Nanobody mutations at a loop site on a dinitrogenase iron-molybdenum cofactor biosynthesis domain

The site posed a problem of mixed chemistry. It was made of loops in which a tryptophan and a histidine flanked a run of basic residues, with smaller polar and nonpolar groups nearby. A binder had to cover rings while also finding partners for charges and backbone groups, which are costly to bury unpaired. The target was a dinitrogenase iron-molybdenum cofactor biosynthesis domain-containing protein from a Micrarchaeota archaeon, and the binder was a nanobody. Nothing was measured experimentally, and all structures and effects on binding were computational predictions.

Target sequence: MIEEYSFGRIVISGKEYSNDVILIGGKVYPEWWRRKGHFLSREDLGPILKAQIRTLIIGKGYNSVMRIGEDVREYCREKGIELIELGSREAVEKVNELMWGKRHATKDDADSAKPAKGIAAGIHLTC

Starting nanobody: QVQLQESGGGLVQAGGSLRLSCAASGSISRFYQMDWDRQAPGKQRELVATIRFNGGTRYADSVKGRFTISRDNAKNTVYLQMNSLKPEDTAVYYCNAEVITESLTSEEYWGQGTQVTVSS

The predicted pose of the binder on its target:
């Protein structure tokens, strides 16, 4: 669960990270590095490209400076992945809601019934 | 507007060293990262080294252990120390900067390139 987020800092399950992160089904991949810091391309998705997910949440930074490449949007469309792009504070809230807060869900549709592993996120911590 | 001025390129024998400089002019209050890229004749441009101004560096596998990127924040200048040069390092070297503007957009600036030629 994401416990704290501020500019350049995130705390996930009791561990602090000061660099960008990928989350896949609750597993943290630290030091998420993109070729261009504020432009997300398909190659930058890293381990997400090998995961079976239905929802990808992108935190575009504290100031929402990061832009998402069309190749990422095409990838999500081709795979049937719902792409949710938000400023990183809102993205953290959405990740908690979908990845951990859904433990209290009352719906029985496929999204509500799936384990947290159907959800991935990439979160840019600074601008 | 940020302008980038490269210097330090030239002709050198294999095994030699060169130090490239990339000086940024104008305002860099939101400077995020600088890269060195290179392009050899008939090849695609490739990343050589990157430095993020919050600390991280990365290198292409082909130059690890031989090249070092560094910075002098007081001079707004980034360096590429190139040691143990090989003929395959021959290329035009480009400096690139990613800058976060006061309007919170990301802008990218490129230098004009400097030729490095390594003779066998």
């Amino acid at each position: 669960m994401i416990e704290e987020y501020s500019f350049g800092r995130i705390v996930i399950s009791g561990k602090e990270y000061s660099n960008d992160v990928i989350l896949i089904g609750g597993k943290v991949y630290p030091e998420w590095w993109r070729r261009k810091g504020h432009f997300l391309s398909r190659e930058d998705l890293g381990p997400i490209l090998k995961a079976q997910i239905r929802t990808l949440i992108i935190g575009k930074g504290y100031n929402s400076v990061m832009r998402i490449g069309e190749d990422v949007r095409e990838y999500c469309r081709e795979k049937g992945i719902e792409l949710i792009e938000l400023g990183s504070r809102e993205a953290v809230e959405k990740v908690n809601e979908l990845m951990w807060g859904k433990r209290h869900a009352t719906k029985d549709d496929a999204d509500s019934a799936k384990p947290a592993k159907g959800i991935a996120a990439g979160i840019h911590l600074t601008c | 507007q940020v302008q980038l001025q490269e210097s330090g390129g030239g002709l050198v024998q294999a095994g030699g060293s060169l130090r490239l400089s990339c000086a940024a002019s104008g305002s860099i209050s939101r400077f995020y990262q600088m890269d060195w890229d290179r392009q050899a004749p008939g090849k695609q441009r490739e990343l050589v080294a990157t430095i993020r101004f919050n600390g991280g560096t990365r290198y292409a596998d082909s130059v690890k252990g031989r090249f070092t990127i560094s910075r002098d924040n007081a001079k707004n200048t980034v360096y590429l120390q190139m040691n143990s040069l090989k003929p395959e390092d021959t290329a035009v070297y480009y400096c690139n900067a990613e800058v976060i503007t006061e309007s919170l957009t990301s802008e990218e600036y490129w230098g004009q390139g400097t030729q490095v030629t390594v003779s066998s």

Residues were numbered sequentially along each chain, without an antibody numbering scheme. All mutations were in the nanobody, and each mutant was compared with its parent, the best design up to that point.

1. The combination Y32F, L104I and E108M was predicted to be deleterious, and the starting design remained the parent. In CDR1, F32 lay against target G37 and H38 as the tyrosine had, and in CDR3, I104 kept the leucine's contact with target N63. M108 still rested on target K36 but had no charge to maintain the salt bridge. That was the clearest change, although its cost could not be separated from the others.

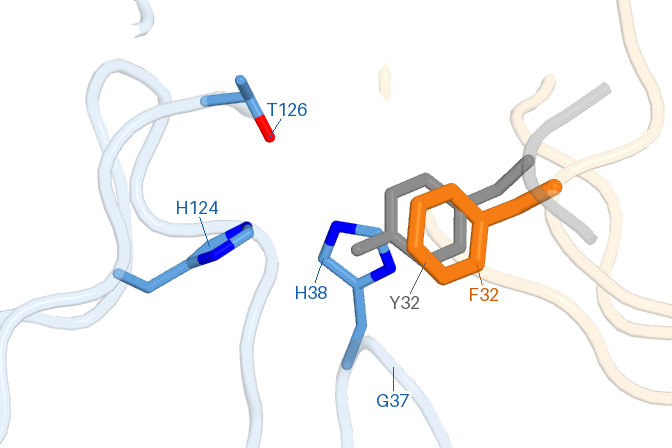
Y32F beside target G37, H38, H124 and T126, with the old side chain gray, the new one orange and target residues blue. Each close-up shows one of several predicted models, with close polar atoms joined by dashes; some don't hold up in repeat predictions, and the text doesn't count them.

2. Q33Y, E98V and I100L together gave a strongly deleterious prediction, with no reliable binding geometry. In the parent, Q33 of CDR1 hydrogen-bonded to the backbone of target R35, E98 of CDR3 bonded to target G37 and H38, and I100 lay against target H38 and C127. Valine cannot make the glutamate's hydrogen bonds, a plausible but unisolated cause.

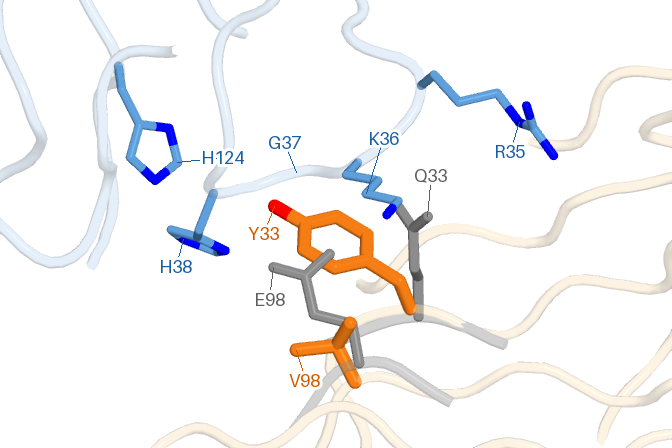
Q33Y and E98V laid onto the parent's pose, near target R35, K36, G37 and H38.

3. Pairing N54D with S106A was predicted to be beneficial, and this mutant became the parent. In CDR2, D54 grazed target N19, where the asparagine had made no lasting contact. In CDR3, A106 sat against target H38 as the serine had, perhaps suiting the ring better without a hydroxyl. Nanobody Q33 gained a hydrogen bond to the backbone of target G37, while E98 stopped packing against that glycine. Neither mutation could be credited alone.

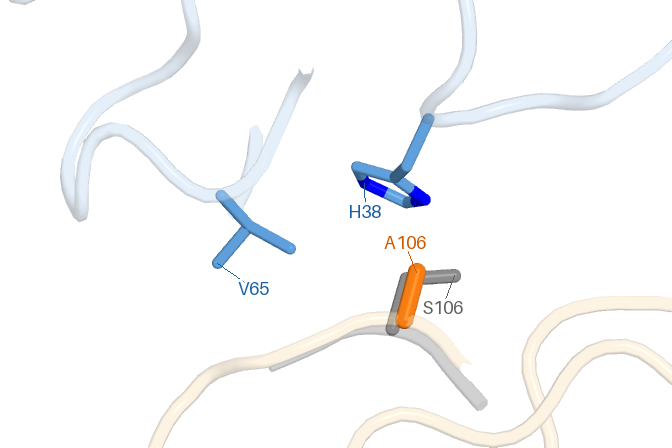
S106A with target H38 and V65.

4. A mutant carrying Y32F, D35G and I100F was predicted to be deleterious and was discarded. Glycine removed the salt bridges from nanobody D35 to target R35 and K36, probably leaving both charges less well compensated. Hydrogen bonds from Q33 to target G37 and from N96 to target K36 also disappeared. F32 kept the tyrosine's contacts, and F100 stayed on target H38 while exchanging V65 for C127.

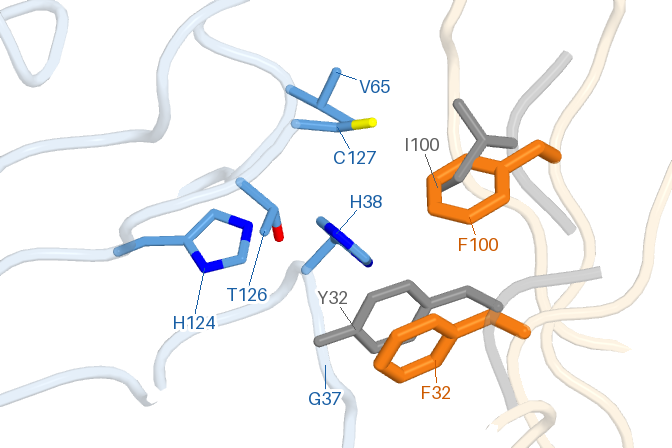
Y32F and I100F among target G37, H38, V65 and C127.

5. For D35E, I100S and T105K, the predicted effect was strongly deleterious. E35 preserved both salt bridges, and K105, like the threonine, only brushed target V65. S100 lost the isoleucine's contacts with target H38 and V65 and rested on C127 instead. A small polar side chain probably covered this patch poorly, although the other mutations may have contributed.

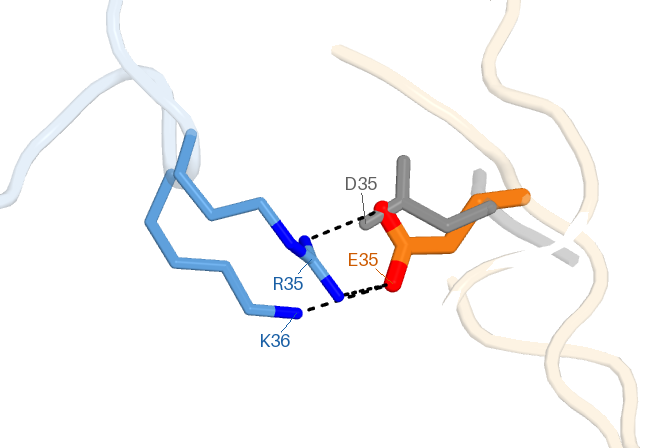
D35E with target R35 and K36.

6. Combining Y32G, R52H and I100N was also predicted to be strongly deleterious, and the complex could not be modelled with confidence. The mutations removed the ring that had covered target G37 and H38 and made the side chain at 100 polar. They also replaced R52 of CDR2, which had lain along target W33 and hydrogen-bonded to the backbone of R34. Any of these could have mattered.

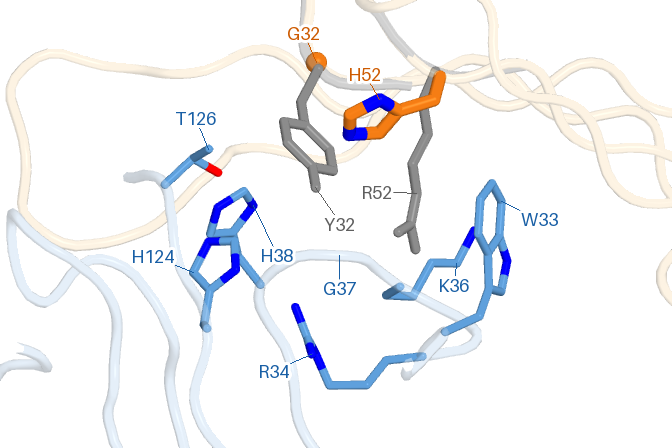
R52H and Y32G laid onto the parent's pose, near target W33, R34, G37 and H38.

7. E108D alone was predicted to be neutral, so the parent was retained. The shorter acid gave up the salt bridge and scarcely reached target K36, while nanobody E98 regained its packing on target G37. The bridge therefore seemed dispensable here, perhaps because nanobody D35 also paired with the lysine. This cautioned against blaming mutant 1 on the bridge alone.

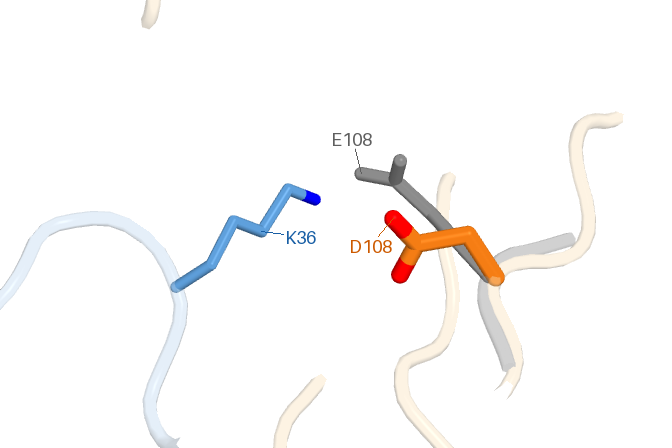
E108D with target K36.

8. The pair Q33E and E98N was strongly deleterious in the prediction. Nanobody E33 kept a hydrogen bond to the backbone of target G37 but lost the one to R35, possibly because a carboxylate cannot donate as an amide does. The shorter, uncharged N98 lost all the glutamate's bonds to target G37 and H38 and only skimmed K36. A106 also came away from target H38.

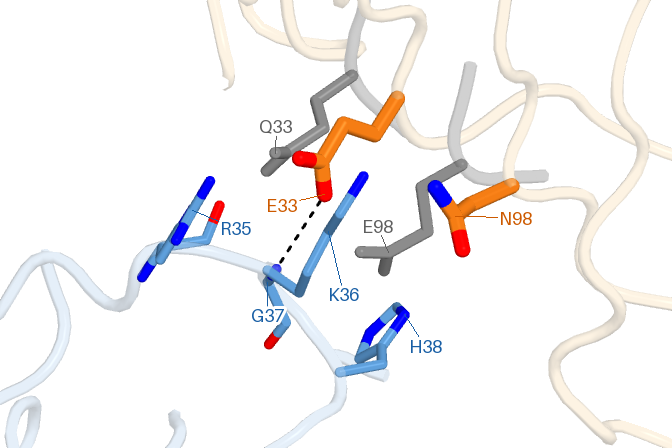
Q33E and E98N with target R35, K36, G37 and H38.

9. T57I was predicted to be neutral and was not kept. Threonine and isoleucine both made only marginal contact with target W33, so added hydrophobicity at this CDR2 position apparently had little to act on.

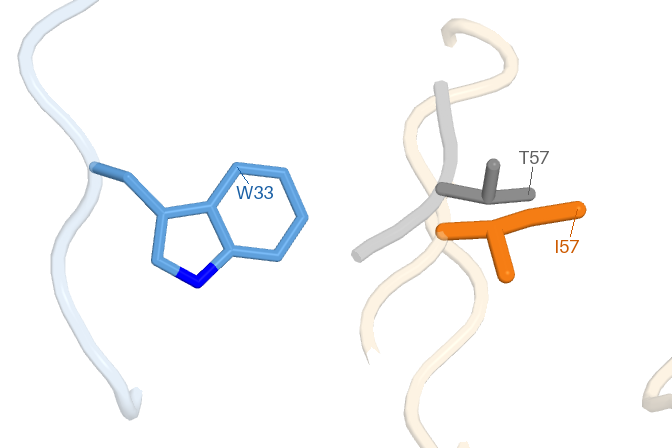
T57I with target W33.

10. A beneficial effect was predicted for G56A, L104W and E108D, and all three passed into the new parent. In CDR2, the methyl group of A56 settled against target W33, which glycine had hardly reached. The broad indole of W104 extended the leucine's contact with target N63 to V65 and C127. D108 held the salt bridge to target K36 this time, and E98 added packing on target G37 and H38. Since E108D alone had been neutral, the larger nonpolar surfaces at 56 and 104 were the likelier source of the gain.

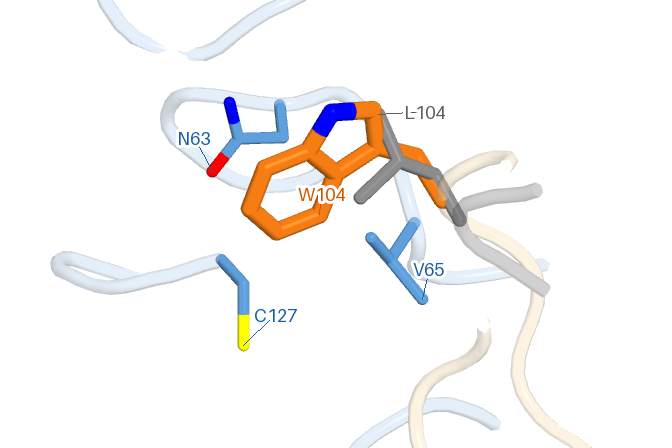
L104W with target N63, V65 and C127.

11. R58E, I100Y and W104R were jointly predicted to be strongly deleterious, and no dependable pose emerged. In the parent, R58 of CDR2 lay against target W33, while I100 and W104 shared target V65 and C127. Reversing a charge beside the tryptophan, enlarging residue 100 and placing a charge on a largely nonpolar patch were all possible causes.

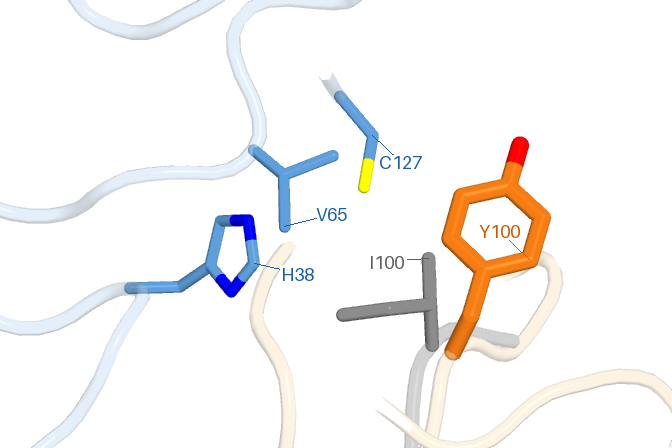
I100Y laid onto the parent's pose, near target H38, V65 and C127.

12. The single mutation A56R was predicted to be beneficial and was carried forward. Alanine had contacted only target W33. Arginine kept that contact, lay against and hydrogen-bonded to target N19, and formed a salt bridge with target E31. With no accompanying mutation, the gain belonged to this position, and it probably arose from a long side chain delivering a positive charge to polar groups beyond the alanine's reach.

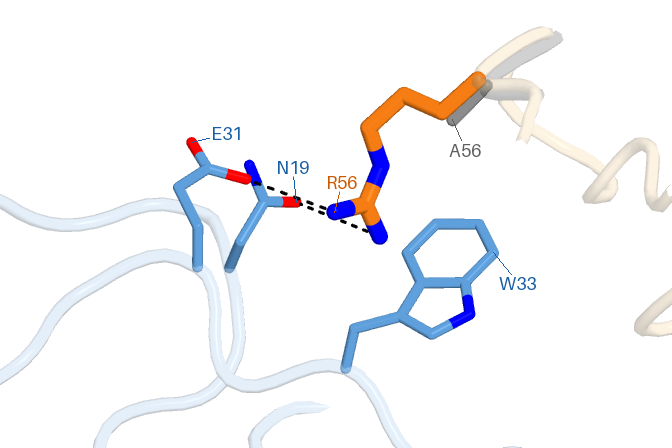
A56R with target N19, E31 and W33.

13. With R52F and W104Y, the prediction was strongly deleterious. F52 still lay on target W33 but could not hydrogen-bond to the backbone of R34, and the smaller ring of Y104 covered target N63 and V65 without reaching C127. Nanobody T50 also left target W33, and R56 lost its salt bridge to target E31. Aromatic character evidently did not suffice for this pair of positions.

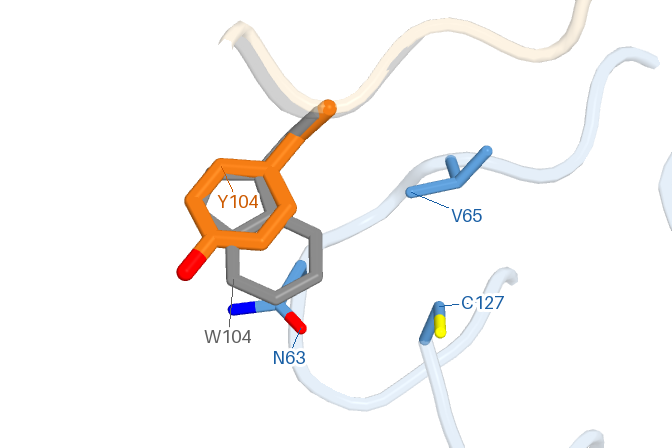
W104Y with target N63, V65 and C127.

14. Y32H, T50L and A106T made up a mutant predicted to be strongly deleterious. Y32 had spanned target G37, H38 and H124, whereas H32 reached only H38. L50 in CDR2 and T106 kept their respective contacts with target W33 and H38, but their extra bulk may have shifted the fit. E98 lost its hydrogen bond and packing to target G37, and R56 no longer lay against target N19.

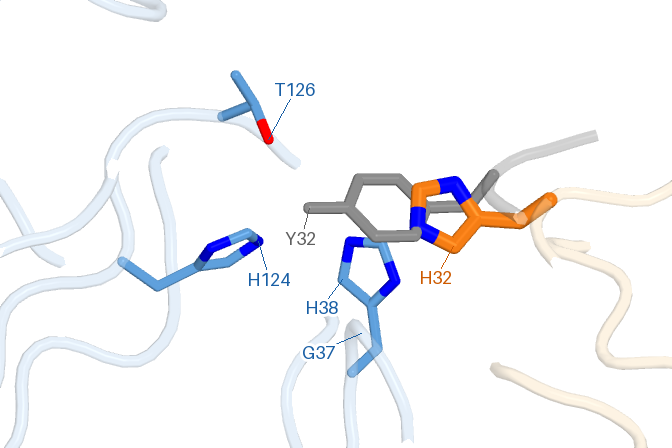
Y32H with target G37, H38, H124 and T126.

15. Introducing R52I with W104S was predicted to be strongly deleterious. Like phenylalanine, I52 retained contact with target W33 but lost the bond to the R34 backbone. S104 was too small to do more than graze target N63 and V65, and nanobody Q33 lost its bond to target G37. As in mutant 13, the effects at 52 and 104 were confounded.

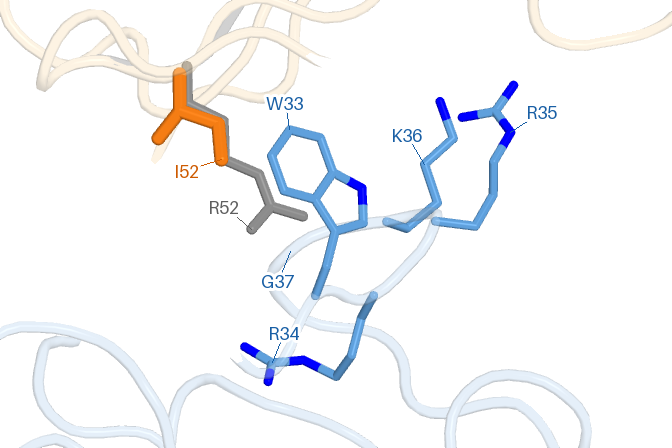
R52I with target W33, R34, R35, K36 and G37.

16. The predicted effect of Y32H, D35Y and E98I was strongly deleterious, and the binding arrangement was left uncertain. Besides shrinking the ring at 32, the mutations removed the acid that had paired with target R35 and K36 and the one that had bonded to the G37 and H38 backbone. This basic loop probably lost too many polar partners.

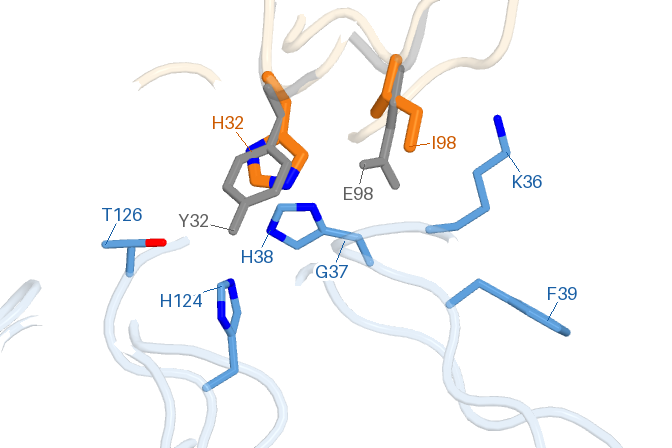
Y32H and E98I laid onto the parent's pose, near target K36, G37, H38 and H124.

17. R56H together with W104R was predicted to be strongly deleterious, leaving the parent unchanged. The shorter, mostly uncharged H56 lost the bonds to target E31 and N19 and only brushed N19 and W33. R104 contacted target N63 but not V65 or C127, suggesting a poor match to those nonpolar groups. Q33 also lost its bond to target G37, and E98 its packing on target H38.

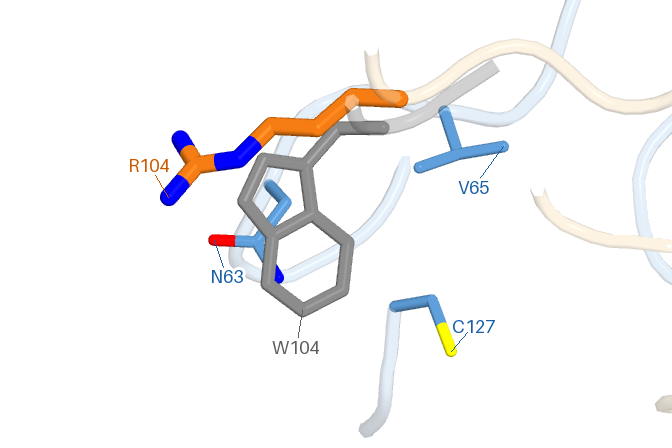
W104R with target N63, V65 and C127.

Mutant 12 was the best design overall. It differed from the start by N54D, G56R, L104W, S106A and E108D, was predicted to bind far better, and had a confidently modelled interface.

Final nanobody: QVQLQESGGGLVQAGGSLRLSCAASGSISRFYQMDWDRQAPGKQRELVATIRFDGRTRYADSVKGRFTISRDNAKNTVYLQMNSLKPEDTAVYYCNAEVITESWTAEDYWGQGTQVTVSS

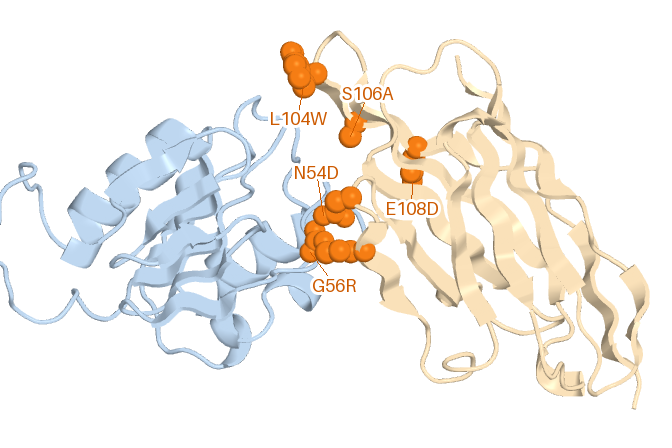
The final complex, with the target pale blue, the nanobody pale orange and side chains that differ from the start as orange spheres.

The predictions favored a binder that met each part of the site with matching chemistry. At the target's basic loop, they favored acids at nanobody positions 35 and 37 for the positive charges, Q33 and E98 for backbone hydrogen bonds, and N96 as a further partner for target K36. Either acid served at 108. Target W33 was best surrounded by nanobody T50, R52, R56 and R58, with R52 also bonding to the target backbone and R56 reaching target N19 and E31. Around target H38, V65 and C127, the preference was for tyrosine at 32, isoleucine at 100, a large tryptophan at 104 and a small alanine at 106.

The predictions argued against removing the acids at 35 and 98, replacing the CDR2 arginines, or putting small polar or charged side chains at 100 and 104. Arginine at 56 was the only gain shown in isolation, and the other preferences were inferred from contacts and from mutations made in combination.